# Nanobody design against the DNA topology modulation protein FlaR

The target was FlaR from Virgibacillus necropolis.

Target sequence: MKPKKIHIIGSVGSGKTTFARRLSKKMNIAHYELDNVVWNRRENEDVHDVKRSSQERDEYFFKIVNVDAWIVEGVHSVDWVIKSFERADVIIFLDINYFIRIYRIIRRFLLQKLGREKVNYVPSFKIFWKMFKWNRLFEKEKSEILKKIYTYNSNLVILSDNKAVENYIEGIRWQ

Starting nanobody, numbered sequentially along the chain: EVQLVESGGGLVQAGGSLRLSCVASGIIIEYYNIAWYRQPPGNERDWVATIVLGEELYADSVKGRFTVSRDNAKNTLYLQMNSLEPEDTATYYCWDPFHIIWGQGTLVTVSS

Structure prediction before any mutation:
Amino acid sequence: MKPKKIHIIGSVGSGKTTFARRLSKKMNIAHYELDNVVWNRRENEDVHDVKRSSQERDEYFFKIVNVDAWIVEGVHSVDWVIKSFERADVIIFLDINYFIRIYRIIRRFLLQKLGREKVNYVPSFKIFWKMFKWNRLFEKEKSEILKKIYTYNSNLVILSDNKAVENYIEGIRWQ
Amino acid sequence: EVQLVESGGGLVQAGGSLRLSCVASGIIIEYYNIAWYRQPPGNERDWVATIVLGEELYADSVKGRFTVSRDNAKNTLYLQMNSLEPEDTATYYCWDPFHIIWGQGTLVTVSS
């Protein structure tokens, strides 16, 4: 079976957008970020993005997934994305080790803080702790997300590190 | 080269039991979510069961009757089928969604 309808799920910082972009280019299939389905980002760089109403969001999403080829990516597993689970040829779950991700975030934060302290400004610990909390929350919800996916679609691929991601892209028969 | 080889199929009377095996080569089965599927005569392949991230998941039609398990030392996925019914008659397959590869299948026939 050749996948043409692909749903990519991953936590913040999992690389899901880069992965989606690479698949989109390789397969010549349009990709869509679910955040852009939730938020209208089209017109005002100087104004905060406008959240779509539930009706507008659902109508826009339906247009995306109601065709024969698409790639969507996001962290969302809420009810309005279920249509994508049902229609996908494959669901790809990016289960990147969160300790590796947290370590990279911590290392980058510390290097920035050391350099920024030398240049006399202080990075925000509040944003740092939010990243940690969101990664813990994703780990707690992972099992429920997987059970929800299998309710609608059993064709699931789990990619747990960058090597698995590279091997998947290079080894896949998309035809 | 990745290969999946199913075995253990056969003829069994309704109410009986059967244990299927899926032996993997070319991969370490523990690192992949290899799934059981079945294809009833004249129908498409349907998902049956899988182990994903340590959890056993089942199709509604087989919950409580079938049990999936894995022996990592033997690189083998198992499907224990109990309380078999004629509607369970199918060719049973292993599926590796990562490598996009099917086993050859093993036929299970449940007589009434």

All structures were computed, and every verdict on binding is a prediction from the modeled interface, not a measurement.

Candidate 1. The mutation p.Trp95Leu was predicted to be very harmful to binding. In the starting nanobody, Trp95 of CDR3 formed a hydrogen bond with the target's Asn155, whereas the leucine variant could not be placed on the target with confidence. Leucine is smaller and has no ring NH to donate, which may explain the loss. The starting sequence remained the working design.

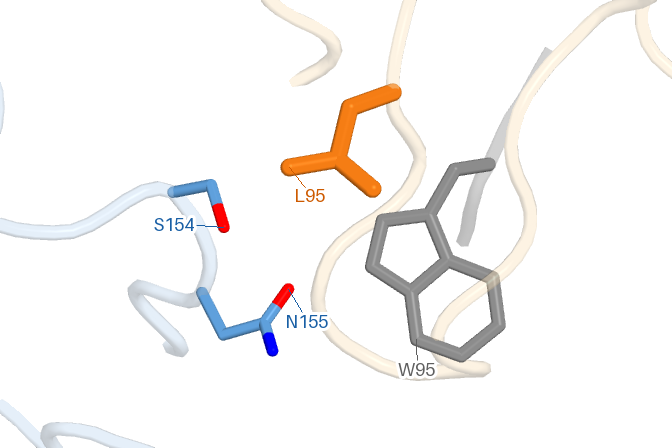
The mutation p.Trp95Leu beside the target's Ser154 and Asn155, with the old side chain gray, the new one orange and target residues blue. Throughout, dashed lines are the polar contacts of just the one model drawn; the text goes by what most predictions agree on, which may be fewer bonds.

Candidate 2. With p.His99Asn, the nanobody was predicted to bind more weakly. Neither histidine nor asparagine at this CDR3 position made a lasting contact with the target, so the contacts did not explain the result. His99 was kept.

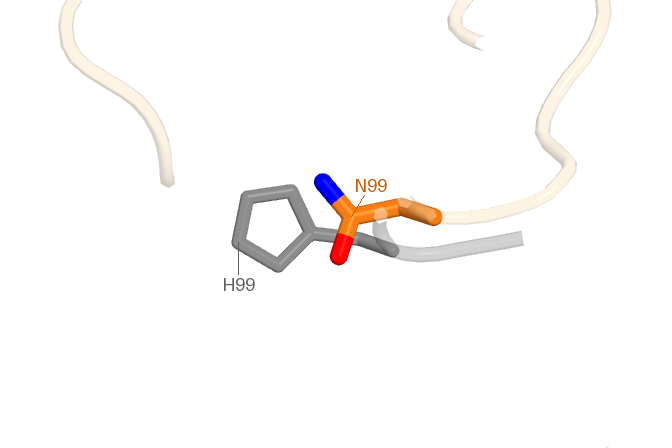
The mutation p.His99Asn, with no target residue near enough to be drawn.

Candidate 3. Together, p.Thr50Ile + p.Leu53Tyr were predicted to impair binding severely. In CDR2, Thr50 had rested against the target's Tyr150, and Leu53 against its Lys142, Leu146 and Ile158. No reliable complex emerged for the variant. Both replacements were bulkier and may have crowded this largely hydrophobic patch, but their effects could not be separated. Neither was retained.

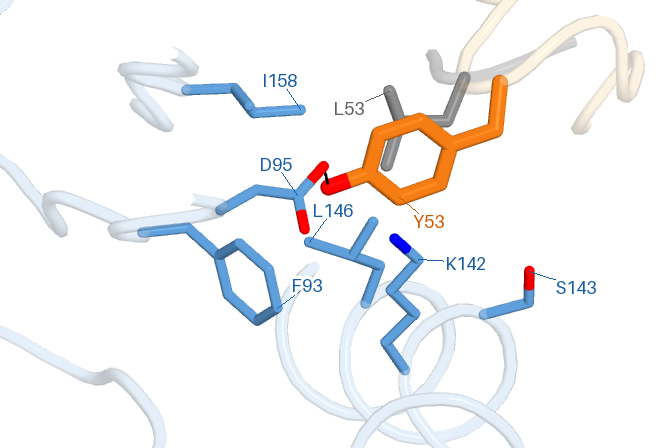
The mutation p.Leu53Tyr among target residues including Phe93, Lys142, Leu146 and Ile158.

Candidate 4. The pair p.Glu55Tyr + p.Phe98Trp was predicted to improve binding. Glu55 in CDR2 had formed a hydrogen bond with the target's Ser143 and a salt bridge with its Lys147; tyrosine instead lay along the target's Lys142, Ser143 and Leu146. In CDR3, Trp98 kept phenylalanine's contacts with the target's Leu159 and Tyr168, exchanging Ala164 and Asn167 for Val157. Nearby, the binder's Leu53 shifted from the target's Lys142 to Phe93. Burying nonpolar surface may have been worth more than an exposed salt bridge, although neither mutation was tested alone. This became the working design.

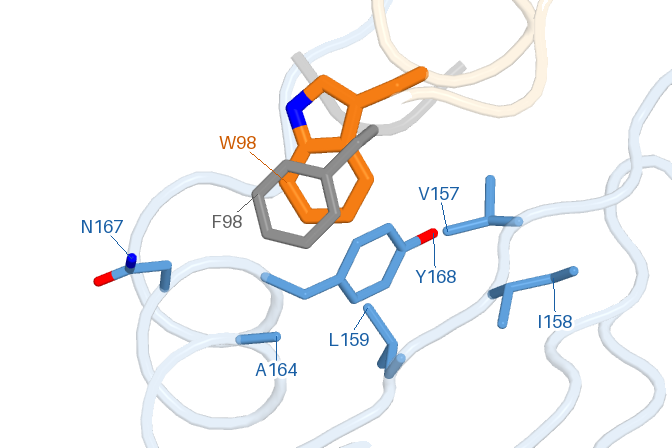
The mutation p.Phe98Trp near the target's Val157, Leu159, Ala164, Asn167 and Tyr168.

Candidate 5. The combination p.Asn33Arg + p.Trp95Thr was predicted to be very harmful. In the working design, Asn33 of CDR1 touched the target's Ile158, while Trp95 leaned on the target's Ser154 and hydrogen-bonded to its backbone. The variant's placement was uncertain. A long, charged arginine may have fitted poorly against the target strand, and losing the tryptophan ring, as in candidate 1, could have sufficed by itself. Both mutations were discarded.

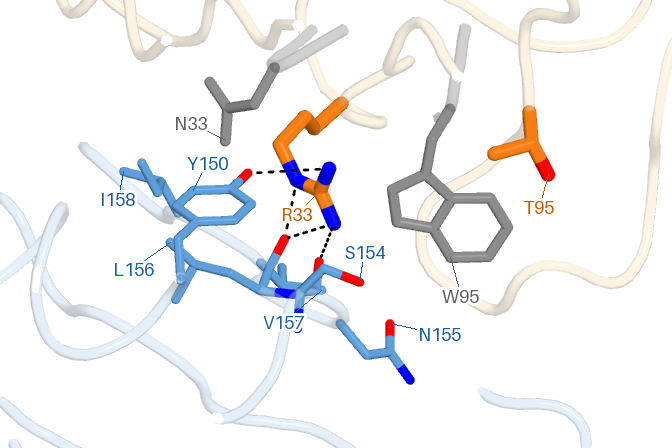
The mutations p.Asn33Arg + p.Trp95Thr beside the target's Tyr150 and the stretch from Ser154 to Ile158.

Candidate 6. In CDR3, p.His99Gln + p.Ile100Met was predicted to be harmless, leaving binding about the same. Position 99 stayed clear of the target, and methionine gave up the contact between Ile100 and the target's last residue, Gln175. That peripheral contact therefore seemed to contribute little. With nothing gained, the working design was unchanged.

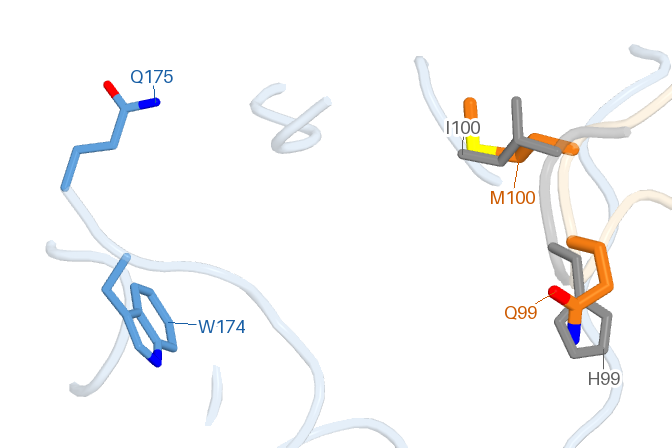
The mutations p.His99Gln + p.Ile100Met near the target's Trp174 and Gln175.

Candidate 7. Carrying p.Leu57Phe, the nanobody was predicted to bind more weakly. Leu57 in CDR2 had sat against the target's Leu146 and Tyr150, and phenylalanine added Lys147 on the same helix. However, the binder's Asp60 lost its salt bridge to that lysine, while its Tyr55 and Asn33 lost touch with the target's Lys142 and Ile158, respectively. In this setting the ring may have cost its neighbors more than it contributed. Leucine stayed.

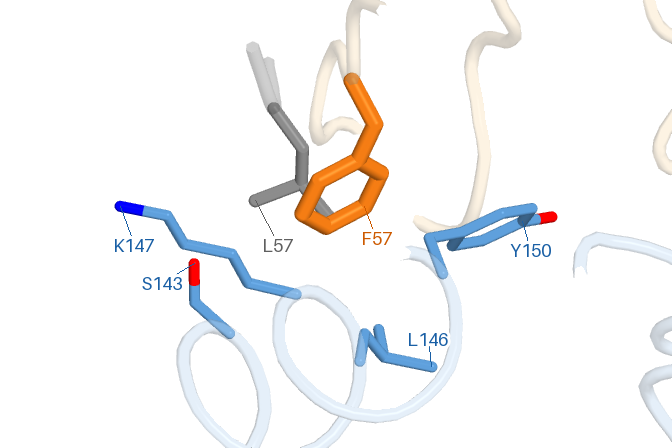
The mutation p.Leu57Phe against the target's Ser143, Leu146, Lys147 and Tyr150.

Candidate 8. The triple mutation p.Tyr55Glu + p.Leu57Arg + p.Ile100Thr was predicted to impair binding greatly. Tyr55 and Leu57 had covered the target helix between Lys142 and Tyr150, and Ile100 had reached the target's Gln175; the variant found no convincing binding position. Glu55 had been tolerated in the starting design, so one plausible culprit was arginine, which brought positive charge near the target's Leu146 and Lys147. No mutation was isolated, and none was kept.

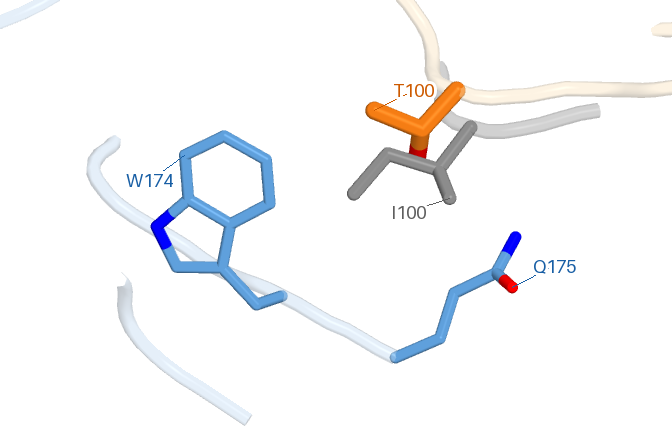
The mutation p.Ile100Thr near the target's Trp174 and Gln175, with the variant overlaid on the earlier design's pose.

Candidate 9. For p.Leu57Pro + p.Pro97Glu, the prediction was much weaker binding. Leu57 had contacted the target's Leu146 and Tyr150, and Pro97 in CDR3 its Asn155 and Leu156. The mutant complex could not be modeled reliably. Proline restricts the backbone and lacks an amide hydrogen, so introducing it in one place and removing it from another could have reshaped both loops. The working design stood.

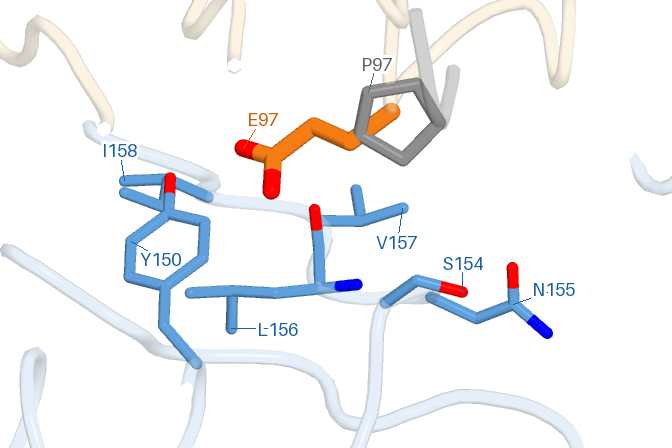
The mutation p.Pro97Glu near the target's Tyr150 and Ser154 to Ile158, with the variant superimposed on the earlier design's pose.

Candidate 10. The conservative pair p.Val52Ile + p.Ile100Leu was predicted to impair binding. Val52 in CDR2 had touched the target's Ile158, and isoleucine reached Leu146 and Tyr150 as well, but the binder's Asn33 lost its own contact with Ile158. Leu100 left the target's Gln175 and only grazed Asn155. The extra carbon at position 52 may have crowded its neighbor, though the mutations were not separated. Both were dropped.

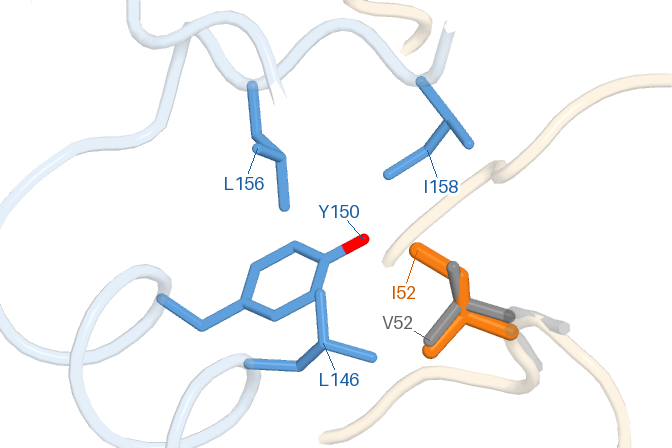
The mutation p.Val52Ile among the target's Leu146, Tyr150, Leu156 and Ile158.

Candidate 11. Three CDR2 mutations, p.Val52Met + p.Tyr55Trp + p.Leu57Pro, were predicted to be very harmful. The original residues had covered the target's Ile158 and its helix from Lys142 to Tyr150, and no trustworthy arrangement replaced theirs. Pro57, shared with candidate 9, was a reasonable suspect, but the two larger side chains could also have interfered. None was carried forward.

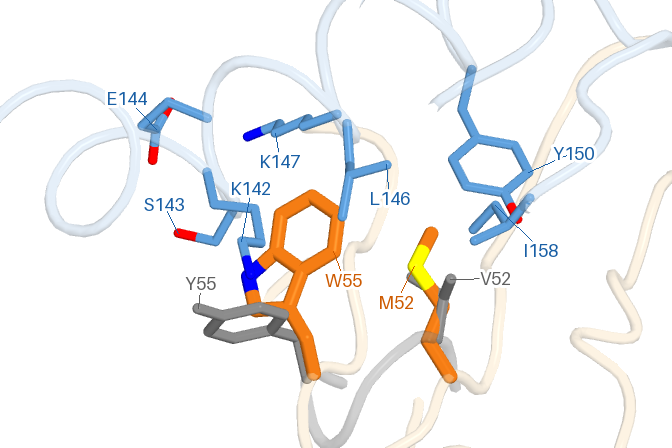
The mutations p.Val52Met + p.Tyr55Trp near the target's Lys142, Leu146, Tyr150 and Ile158, with the variant laid over the earlier design's pose.

Candidate 12. On its own, p.Tyr55Asp was predicted to weaken binding sharply. Tyrosine had lain over the target's Lys142, Ser143 and Leu146, while aspartate left the binding position unresolved. Charge alone was an unlikely explanation, given the starting Glu55. Aspartate was perhaps too short either to cover the helix like tyrosine or to reach the target's Lys147 like glutamate. Tyr55 remained.

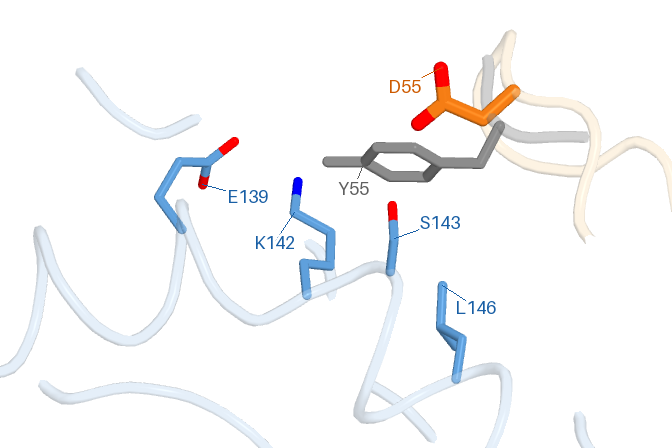
The mutation p.Tyr55Asp beside the target's Glu139, Lys142, Ser143 and Leu146.

Candidate 13. With p.Trp98Ala, the nanobody was predicted to bind more tightly. Tryptophan had pressed against the target's Val157, Leu159 and Tyr168, whereas alanine made no persistent contact. Elsewhere, the binder's Val52 regained the target's Tyr150, and its Asn33 lost Ile158. The contacts did not readily explain the gain, but removing a bulky ring may have let the nanobody settle more comfortably. This also suggested that Tyr55 had supplied the benefit in candidate 4. The alanine variant became the working design.

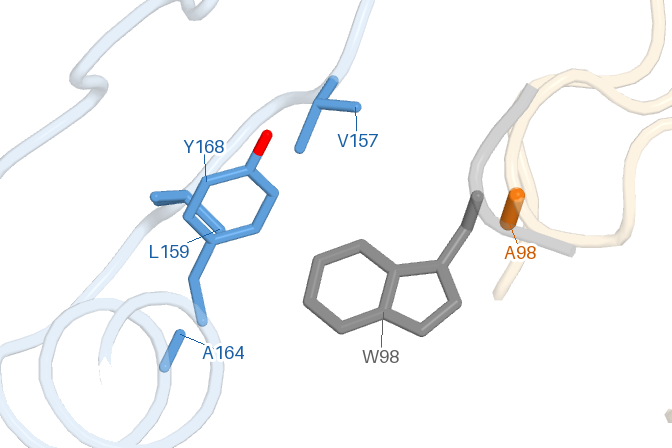
The mutation p.Trp98Ala near the target's Val157, Leu159, Ala164 and Tyr168.

Candidate 14. In CDR1, p.Tyr31Lys was predicted to be very harmful. Neither side chain engaged the target consistently, but the whole nanobody shifted. Its Asn33 gained hydrogen bonds to the target's Tyr150 and the backbone of Leu156, while its Tyr37, Trp47 and Leu53 lost the target's Ser154, Lys147 and Phe93, respectively. The effect appeared indirect, and its cause was unclear. The mutation was set aside.

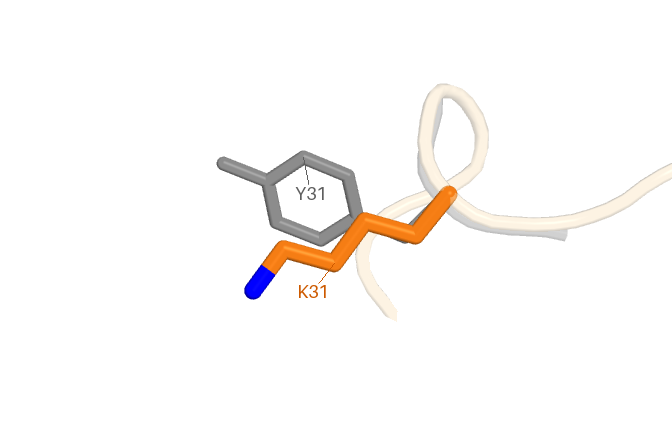
The mutation p.Tyr31Lys, with the old binder overlaid on the new pose and no target residue close enough to show.

Candidate 15. The mutation p.Leu57Ile was predicted to impair binding severely. Both isomers touched the target's Leu146 and Tyr150, but isoleucine exchanged Ser143 for Lys147. The framework's Trp47 lost that lysine and the binder's Trp95 lost its packing against the target's Ser154, although Asn33 gained the same hydrogen bonds as in candidate 14. Branching next to the backbone may have suited this site poorly, even with size and hydrophobicity preserved. The working design kept Leu57.

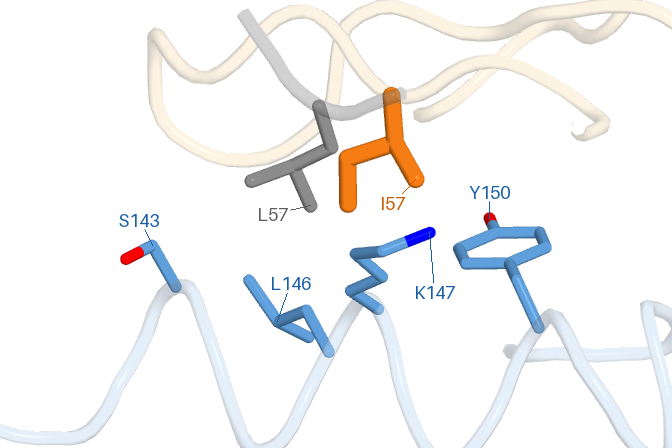
The mutation p.Leu57Ile facing the target's Ser143, Leu146, Lys147 and Tyr150.

Candidate 16. The combination p.Tyr31Lys + p.Leu57Phe + p.Ile100Phe was predicted to improve binding. The nanobody shifted, and Phe100 nestled against the target's Tyr168, Gly171 and Ile172, where isoleucine had made no stable contact. Phe57 covered the target's Leu146, Lys147 and Tyr150, and Lys31 brushed its Ser160 and Asp161. The binder's Asn33 hydrogen-bonded to the backbone of the target's Leu156 and Ile158, while Tyr37, Trp47 and Tyr55 each gave up a contact. Because Lys31 and Phe57 had each been unfavorable alone, Phe100 was a plausible source of the gain: glycine leaves room for a ring to lie close to a helix. It was never isolated, however, and the three may have depended on one another. All entered the working design.

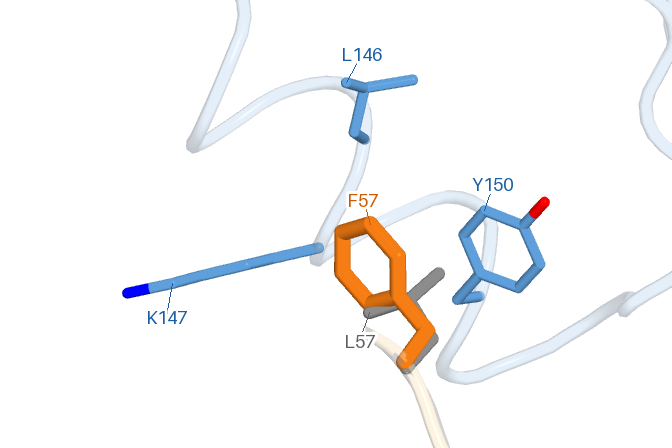
The mutation p.Leu57Phe beside the target's Leu146, Lys147 and Tyr150, with the old binder superimposed on the new pose.

Candidate 17. With p.Asn33Leu + p.Thr50Ile + p.Phe100Ala, the nanobody was predicted to bind far more weakly, and no dependable complex was obtained. Leucine could not reproduce the side-chain hydrogen bonds of Asn33 to the target strand, and alanine could not span the target's Tyr168, Gly171 and Ile172. Ile50, also present in candidate 3, replaced a threonine that only skimmed the target's Tyr150. Any of these could have contributed, and all were rejected.

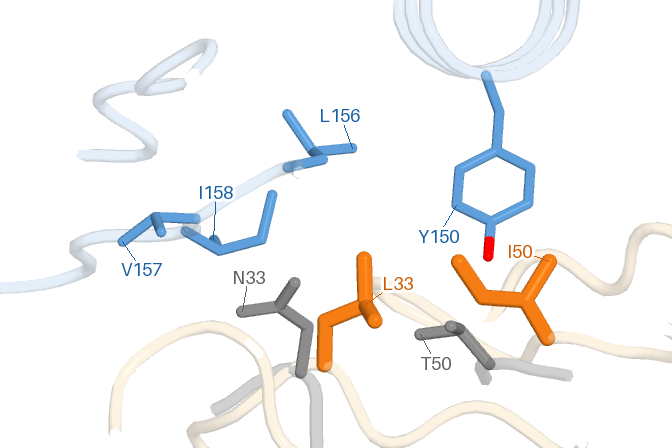
The mutations p.Asn33Leu + p.Thr50Ile near the target's Tyr150, Leu156, Val157 and Ile158.

Candidate 18. The set p.Phe57Leu + p.Ala98Met + p.Phe100Lys was predicted to be harmful. Leu57 kept the target's Leu146 and Tyr150 but not Lys147. Met98 leaned on the target's Val157, which alanine had only brushed, and Lys100 abandoned the patch around the target's Tyr168. The binder's Tyr37, Trp47 and Tyr55 recovered earlier contacts, but Asn33 lost both hydrogen bonds to the target backbone. This resembled a reversal of candidate 16, consistent with a role for Phe100 without proving it. The working design was retained.

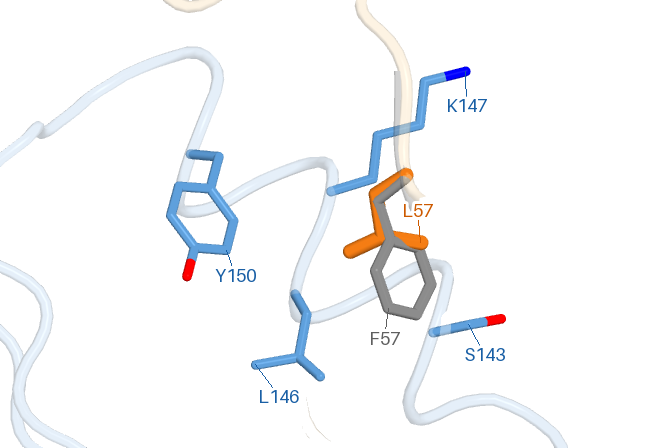
The mutation p.Phe57Leu near the target's Ser143, Leu146, Lys147 and Tyr150, with the old binder laid over the new pose.

The best design overall was candidate 16, carrying p.Tyr31Lys + p.Glu55Tyr + p.Leu57Phe + p.Phe98Ala + p.Ile100Phe relative to the start. It was predicted to bind much more tightly than the starting nanobody, with a confidently modeled interface.

Final sequence: EVQLVESGGGLVQAGGSLRLSCVASGIIIEKYNIAWYRQPPGNERDWVATIVLGYEFYADSVKGRFTVSRDNAKNTLYLQMNSLEPEDTATYYCWDPAHFIWGQGTLVTVSS

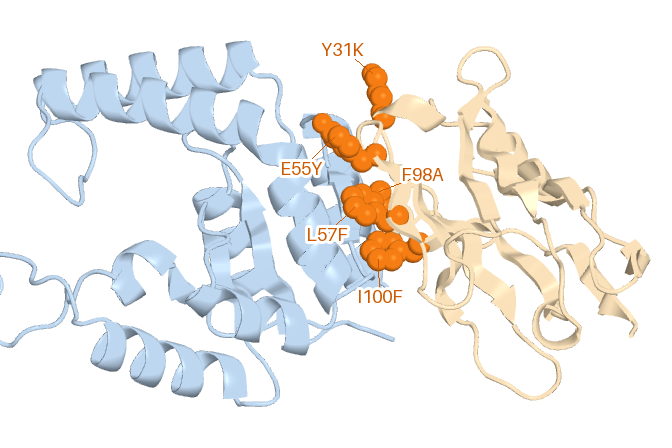
The whole final complex, with the target pale blue, the binder pale orange and side chains that differ from the start as orange spheres.

The predictions favored a binder that engaged three neighboring surfaces of FlaR. The first, the target helix from Ser143 to Tyr150 together with nearby Ile158, suited nonpolar and aromatic side chains: the binder's Trp47, Val52, Leu53, Tyr55 and Phe57. The second, the target's Asn155 to Ile158, accepted hydrogen bonds from the binder's Tyr37 and compact Asn33, with Pro97 resting against the target's Val157. The third, formed by the target's Tyr168, Gly171 and Ile172, accommodated an aromatic ring at binder position 100, alongside a small residue at 98.

The predictions also favored keeping the binder's Trp95 and avoiding Asn99, Asp55 and Ile57. Proline or arginine at 57, isoleucine at 50, and replacements of Asn33 or Pro97 appeared only in unfavorable combinations, so the case against each was less certain. Lys31 and Phe57 were favored only together with Phe100. Added contacts did not reliably improve predicted binding, and a side chain's value appeared to depend on how the rest of the nanobody settled around it.